# Fitting a nanobody to a RelE/ParE family toxin

How can one binder suit a surface where oily and charged side chains lie close together? Covering a nonpolar group is usually favorable, but covering a charge strips away water that something must replace. A type II toxin-antitoxin system RelE/ParE family toxin from Campylobacterales poses this problem, with helices that mix leucines and acidic residues beside strands that carry charges of both signs.

The target sequence is: MQILKTTRFLEELEVILDFIAQDSLTQALLFFDKLDEVIFSLPDMPFKCRQSTKSNDANVRDLIFHGYVIPYRINHMKDRLEIIGIFSENEWGI

The starting nanobody (VHH) is: QVQLVESGGGLVQPGGSLRLSCAASGFWLRFWPMNWVRQPPGKGLEWVSGISPRLDETTYADSVEGRFTIIRDNDKKMVYLQMTSLKTEDTAVYYCAREYHDENDLPNPILQVEGQGTQVTVSS

A model of the two together, with the target as the first chain:
Amino acid sequence: MQILKTTRFLEELEVILDFIAQDSLTQALLFFDKLDEVIFSLPDMPFKCRQSTKSNDANVRDLIFHGYVIPYRINHMKDRLEIIGIFSENEWGI
Amino acid sequence: QVQLVESGGGLVQPGGSLRLSCAASGFWLRFWPMNWVRQPPGKGLEWVSGISPRLDETTYADSVEGRFTIIRDNDKKMVYLQMTSLKTEDTAVYYCAREYHDENDLPNPILQVEGQGTQVTVSS
Repeated sequence: MQILKTTRFLEELEVILDFIAQDSLTQALLFFDKLDEVIFSLPDMPFKCRQSTKSNDANVRDLIFHGYVIPYRINHMKDRLEIIGIFSENEWGI
Repeated sequence: QVQLVESGGGLVQPGGSLRLSCAASGFWLRFWPMNWVRQPPGKGLEWVSGISPRLDETTYADSVEGRFTIIRDNDKKMVYLQMTSLKTEDTAVYYCAREYHDENDLPNPILQVEGQGTQVTVSS
């Protein structure tokens, strides 16, 4: 099962990485490396994460990583996982 | 702001070689799929080559495979196109482009030209 990172995910990720890099470039790169490892592990168990609370589609799941929510879609017809975005978990408490 | 600045074009004889450069700024190059496209005289844009952000997997148009090599240098924030065995039909303006994947139209990636390009002319 293939991983496809959307432009929205990349742009939202860059905002987070820019914020971390203001204090430490090393920590920004570590954050990305660890996140990327978790994303590439998803095809082994695509439904292990909870159903997205911002979508009525059961194929959209939320990966939770260090206080961030990463919605992804399981596309059965294309045999791929589509990484849709990344945003702060705190936005759900507002 | 996103900037892509192409350079390294020129006039070369058939069979010659050139290396094109693309200086990237305003984004994290290492995370983006990158491509070269070209516009021959009086024609539309045509895809030449692409490189993935993970594992630097490369793809080529049939017309250039075996002759051109796309290279990414994330530390220098550069993308290159090494061209060899140049033919007159390789004459074009060459652009580097970021590859966009819109979650609403995923089967149709978009190659966004940002720079002015670099002219390659292959002539005797």

All structures and binding effects here are computed predictions, not measurements. Residues are numbered sequentially along each chain, without an antibody numbering scheme. Each trial makes one mutation in the incumbent, the best design so far.

## 1. W28E

What happens when glutamate replaces the binder's W28? With W28E, predicted binding is far weaker. Tryptophan lies against the target's E14, L17, A21 and L25 and hydrogen bonds to D18, whereas the variant cannot be placed reliably. Losing a broad ring and bringing an acid toward two target acids probably both hurt.

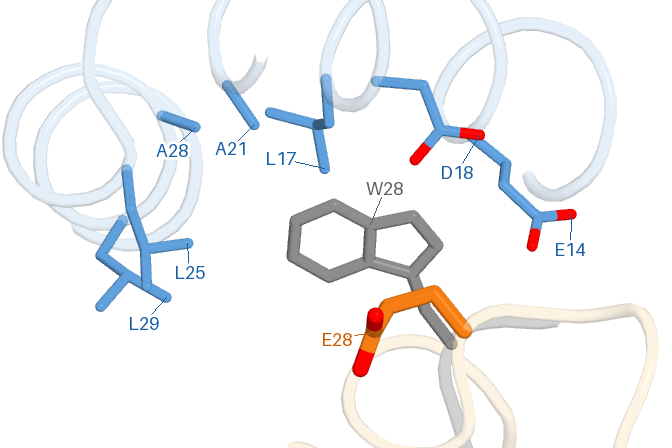
W28E is shown with the old side chain gray, the new one orange, and target residues including E14, L17 and D18 blue. Here and below, any dashes link polar atoms that lie close in one sampled model; only those that persist from model to model count as bonds in the text.

## 2. L106Q

Does binder position 106 need a nonpolar side chain? L106Q leaves predicted affinity about the same, so the incumbent stays. Leucine touches the target's L4 and E82, while glutamine meets K78 instead. The binder's E103 also stops packing against target R8. Leucine's contacts appear replaceable.

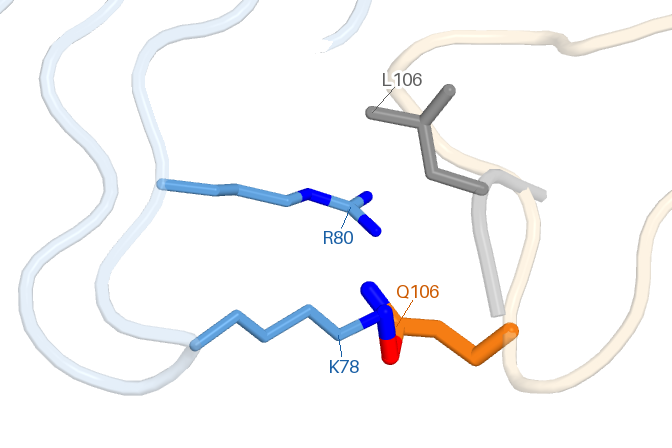
L106Q is shown near target K78 and R80, with the old binder laid onto the new pose.

## 3. E103R

What does reversing the charge of the binder's E103 do? E103R is predicted to impair binding. Glutamate rests against the target's T6 and R8 and forms a salt bridge with R8. Arginine finds no lasting partner, plausibly because R8 is also positive, and binder L106 loses touch with target E82.

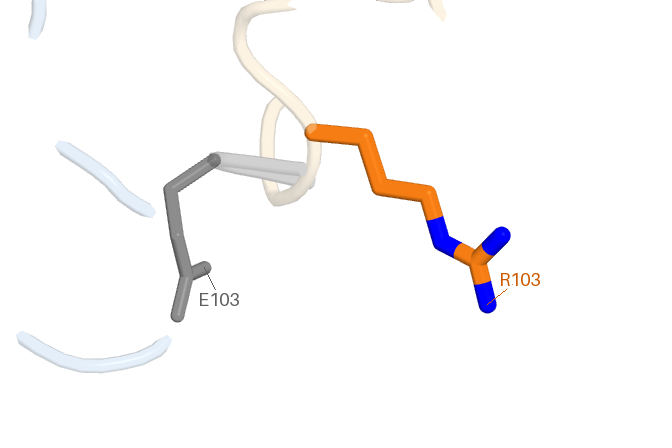
E103R is shown with the old binder laid onto the new pose and no target residue close enough to draw.

## 4. E103D

Can a shorter acid serve at the same position? Predicted affinity is lower with E103D. Aspartate still touches the target's T6 but loses R8, salt bridge included, and binder L106 again parts from target E82. Negative charge apparently needs glutamate's extra methylene to reach its partner.

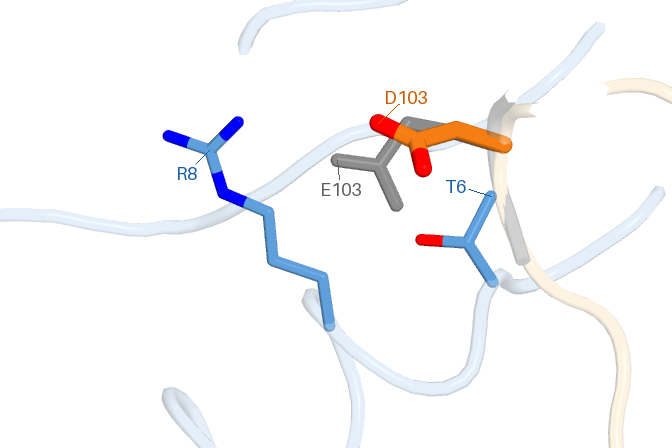
E103D is shown beside target T6 and R8.

## 5. H101M

How much does the ring of the binder's H101 matter? H101M is predicted to bind about as well, and the incumbent keeps histidine. Both residues touch the target's L4 and make backbone hydrogen bonds with T7, which require no ring. Binder E103 loses its packing against target R8 at no evident cost.

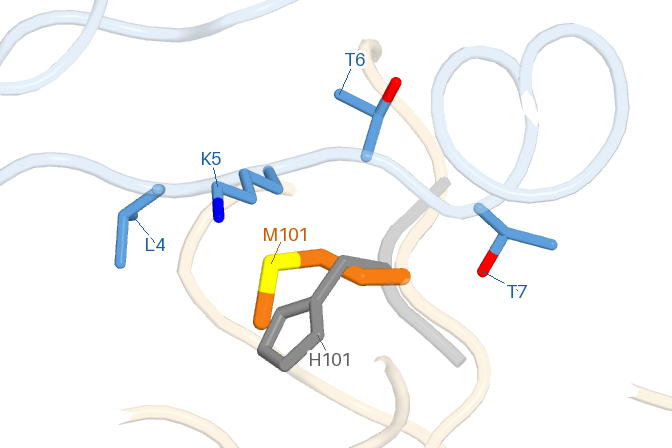
H101M is shown along target L4, K5, T6 and T7.

## 6. L106R

How does a positive charge fare in place of the binder's L106? Predicted binding is essentially unchanged by L106R, so leucine stays. Arginine gives up the target's L4 and E82 and only grazes K78. Binder D105 gains a salt bridge to target R80 but also nears the like-charged E82, while binder E103 stops packing against target R8. These changes may cancel.

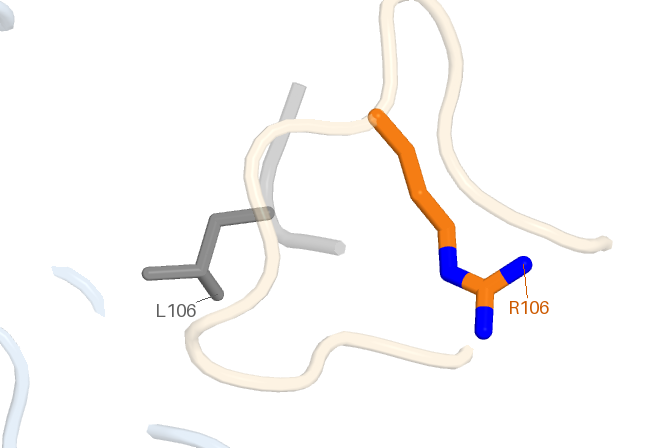
L106R is shown with the old binder laid onto the new pose and no target residue within drawing range.

## 7. H101T

Can threonine stand in for the binder's H101? The H101T variant is predicted to bind worse. It keeps the contact with target L4 and the backbone bonds to T7, while binder E103 trades packing against target R8 for a backbone hydrogen bond with R73. These contacts do not readily explain why threonine fares worse than methionine; its short, branched shape may fit less well.

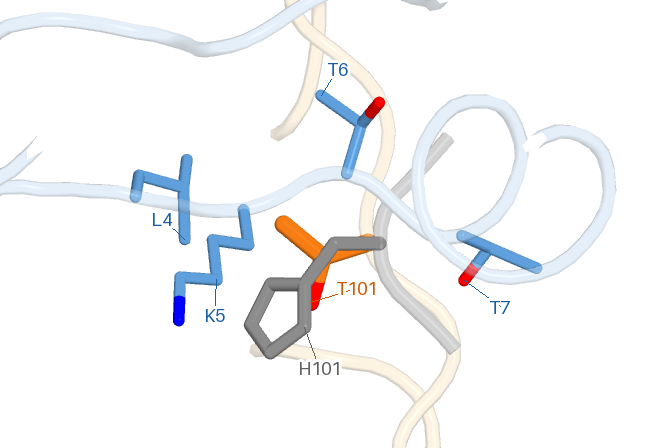
H101T is shown along target L4, K5, T6 and T7.

## 8. W28K

Would lysine suit the target acids around the binder's W28? Predicted affinity is far lower with W28K. No dependable bound arrangement emerges to replace tryptophan's contacts with target E14, L17, D18, A21 and L25. Since both charges fare badly, the patch probably needs broad nonpolar cover more than an electrostatic partner.

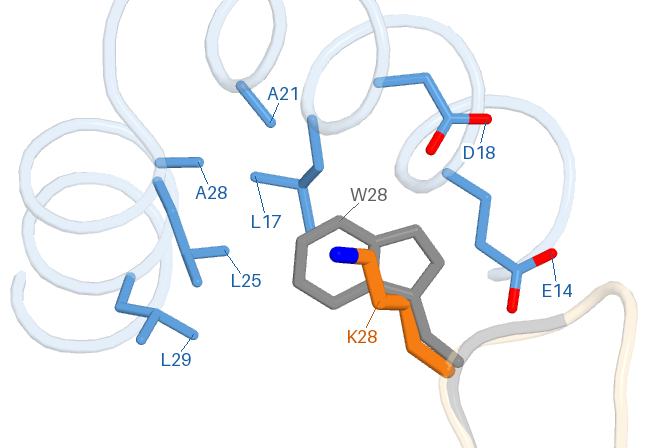
W28K is laid onto the earlier design's pose, among target residues including E14, L17 and D18.

## 9. Y100L

What follows from trimming the binder's Y100 to leucine? Y100L is predicted to improve binding and becomes the incumbent. Tyrosine leans on the target's T7, which leucine hardly reaches, so the contacts do not account for the gain. Perhaps a smaller side chain lets the loop settle more easily.

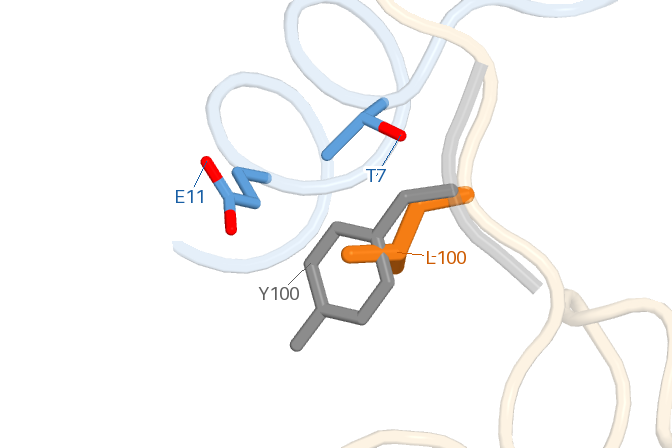
Y100L is shown near target T7 and E11.

## 10. P107D

What does an acid do in place of the binder's P107? Predicted binding is stronger with P107D, which joins Y100L in the incumbent. Proline only brushes the target's R80, whereas aspartate forms salt bridges with both K78 and R80. Binder L106 also gains contact with target T6. Charge pairing is the likely benefit, though removing proline may also free the backbone.

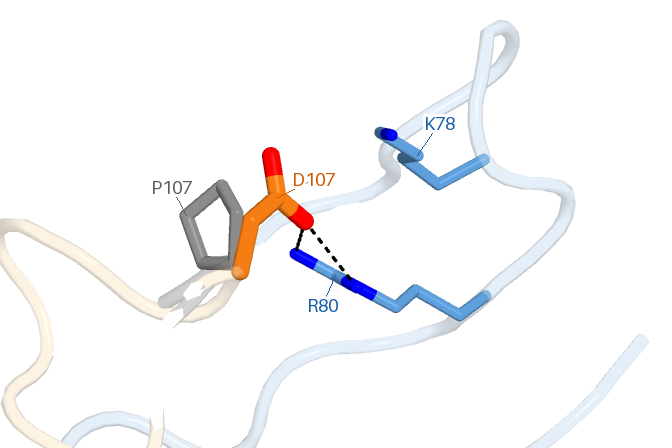
P107D is shown beside target K78 and R80.

## 11. W32Y

Will a smaller aromatic do for the binder's W32? W32Y makes little difference to predicted affinity and is not carried forward. Tyrosine keeps the packing against target L10 and E14 and the hydrogen bond to E14, but loses T7 and E11. Binder F31 gains contact with target E14, which may help compensate.

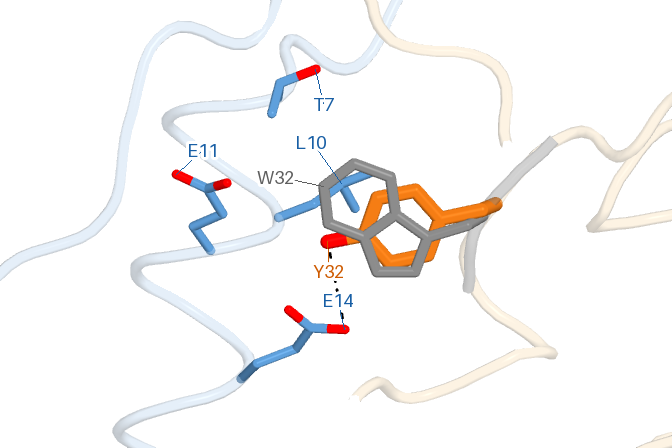
W32Y is shown against target T7, L10, E11 and E14.

## 12. W28V

Is a small nonpolar residue enough at binder position 28? W28V is predicted to bind worse. Valine retains the backbone hydrogen bond and packing with target E14, but loses L17, A21, L25 and the bond to D18. Binder R30 also leaves target L29. The site seems to require reach as well as nonpolar character.

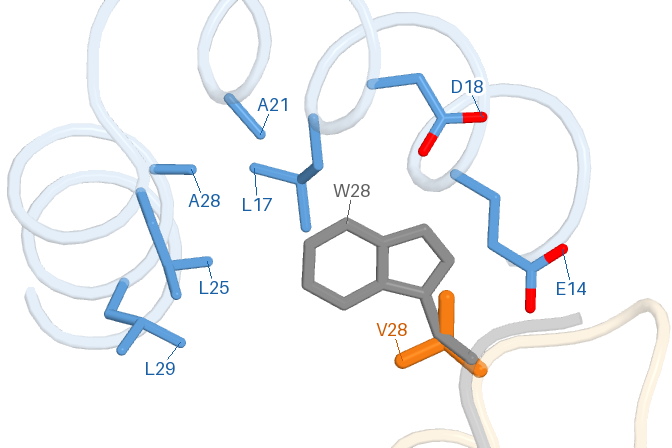
W28V is shown with target residues including E14, L17, A21 and L25.

## 13. W32H

How does histidine compare with the binder's W32? Predicted binding is weaker with W32H. Histidine still touches target L10 and hydrogen bonds to E14, but no longer packs against T7, E11 or E14. Tyrosine keeps that E14 packing and holds level, suggesting that the hydrogen bond needs a larger ring alongside it.

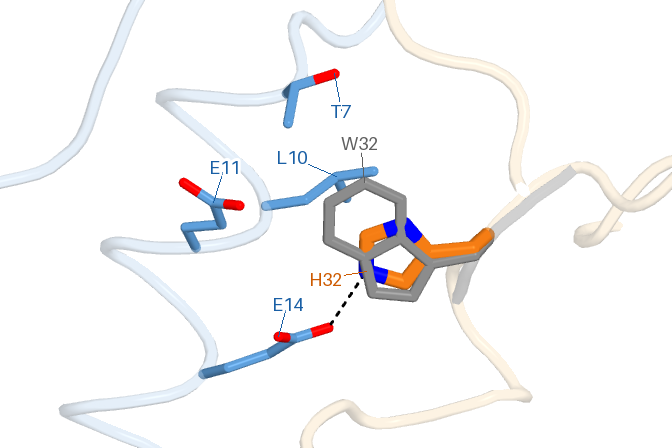
W32H is shown against target T7, L10, E11 and E14.

## 14. D102T

Does the charge on the binder's D102 matter? With D102T, predicted affinity stays about level, and the incumbent is unchanged. Both residues merely skim the target's T7, so this side chain probably contributes little. Binder E103 loses its packing against target T6 and R8 without a clear penalty.

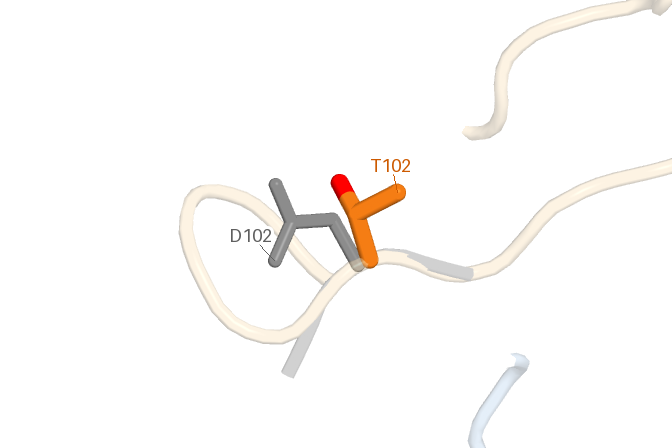
D102T is shown with no target residue near enough to draw.

## 15. W28R

Can arginine, long and flat at its tip, replace the binder's W28? W28R is predicted to impair binding severely. Arginine keeps the contacts with target E14 and L17 and even forms a salt bridge with D18. However, it misses A21 and L25, and binder R30 loses target L29. The bridge apparently cannot repay the lost cover and the cost of a charge beside nonpolar residues.

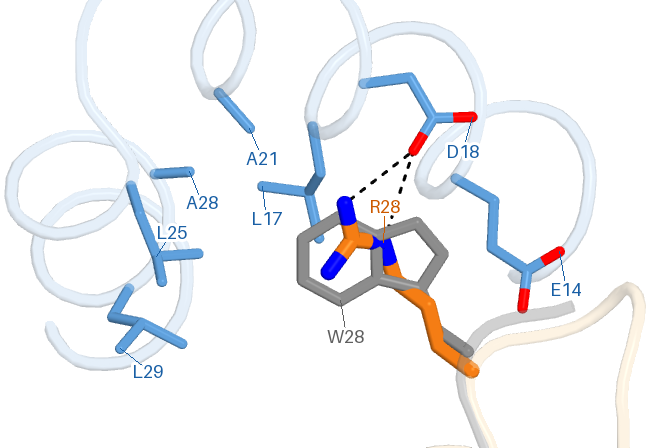
W28R is shown with target residues including E14, L17, D18 and L25.

## 16. W28F

What about phenylalanine at binder position 28? Predicted affinity is lower for W28F. The ring touches target E14, L17 and D18, but cannot hydrogen bond to D18 and falls short of A21 and L25. Binder R30 again loses target L29. Tryptophan's advantage probably combines its larger surface with its ring NH.

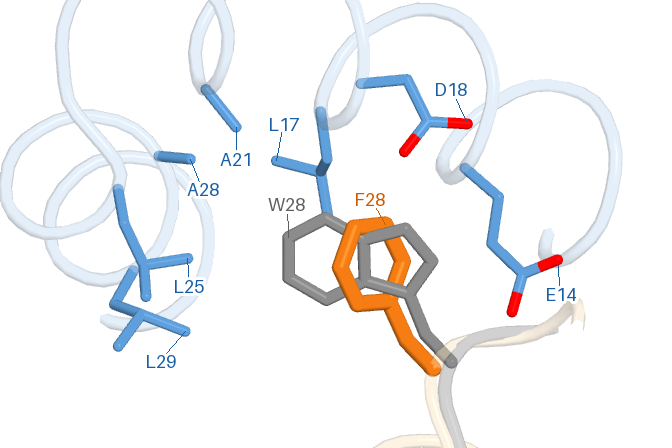
W28F is shown with target residues including E14, L17, D18 and A21.

## 17. F31L

Does the binder's F31 need to be aromatic? F31L is predicted to bind better and enters the incumbent. Leucine keeps phenylalanine's contacts with target L17 and F32 and adds L13 and E14, while binder R30 gains target F32. A branched side chain may nestle between these helical residues better than a flat ring.

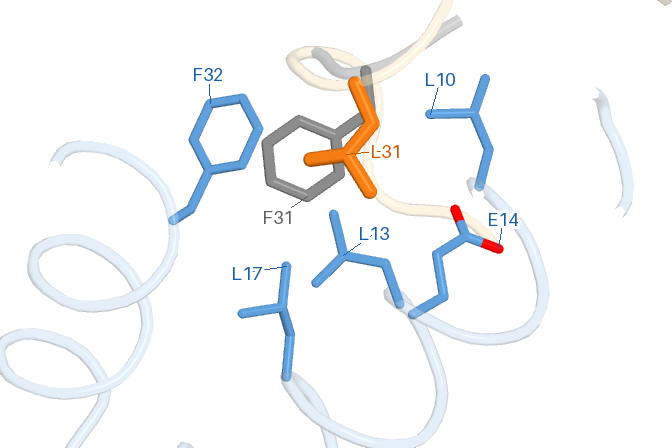
F31L is shown among target L10, L13, E14, L17 and F32.

## 18. W32M

Would a flexible nonpolar chain suit the place of the binder's W32? With W32M, predicted binding is weaker. Methionine touches only the target's L10, giving up T7, E11 and E14 along with the hydrogen bond. Taken with tyrosine and histidine, this suggests a preference for a large ring that can donate a hydrogen bond.

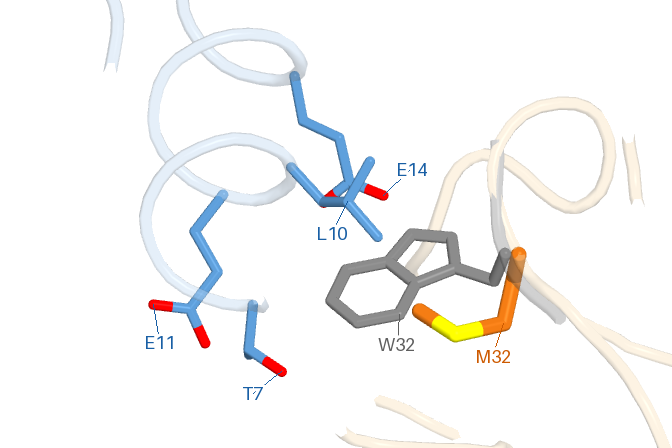
W32M is shown against target T7, L10, E11 and E14.

## What this target wants

The best design overall carries Y100L/P107D/F31L and is predicted to bind far better than the start, with a confidently modelled interface.

Its sequence is: QVQLVESGGGLVQPGGSLRLSCAASGFWLRLWPMNWVRQPPGKGLEWVSGISPRLDETTYADSVEGRFTIIRDNDKKMVYLQMTSLKTEDTAVYYCARELHDENDLDNPILQVEGQGTQVTVSS

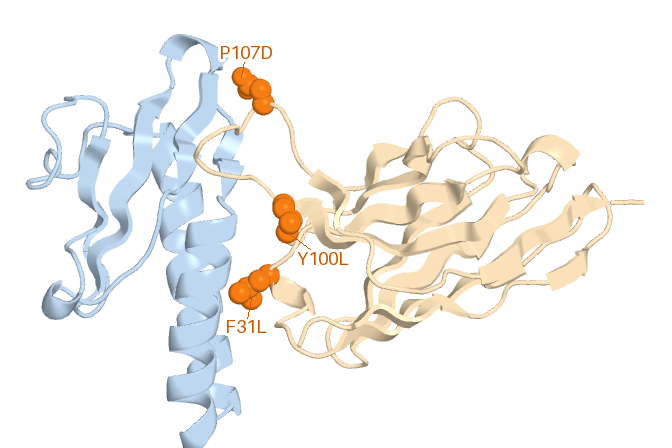
The final complex is shown with the target pale blue, the binder pale orange, and side chains that differ from the start as orange spheres.

On the target's helices, the predictions favor nonpolar cover combined with hydrogen bonds to the nearby acids. Binder position 28 prefers tryptophan, which spans target E14 to L25 and bonds to D18. Binder position 32 takes tryptophan or tyrosine, and position 31 does better with leucine than phenylalanine. The binder's R30 lies against target L29 and F32, and its R54 pairs with target D36 and touches F40, though neither arginine is varied here.

Around the target's strands, the predictions favor well-placed acids. Binder D107 pairs with target K78 and R80. Binder position 103 prefers glutamate, which reaches target R8, although the final model shows packing there without the salt bridge. Binder position 101 holds target T7 through backbone bonds and accepts histidine or methionine. Leucine is preferred to tyrosine at binder position 100, while 102 and 106 tolerate the mutations tried.

In the binder, the predictions argue most strongly against a charge at position 28. They also disfavor valine or phenylalanine there, histidine or methionine at 32, threonine at 101, and a shorter acid or reversed charge at 103.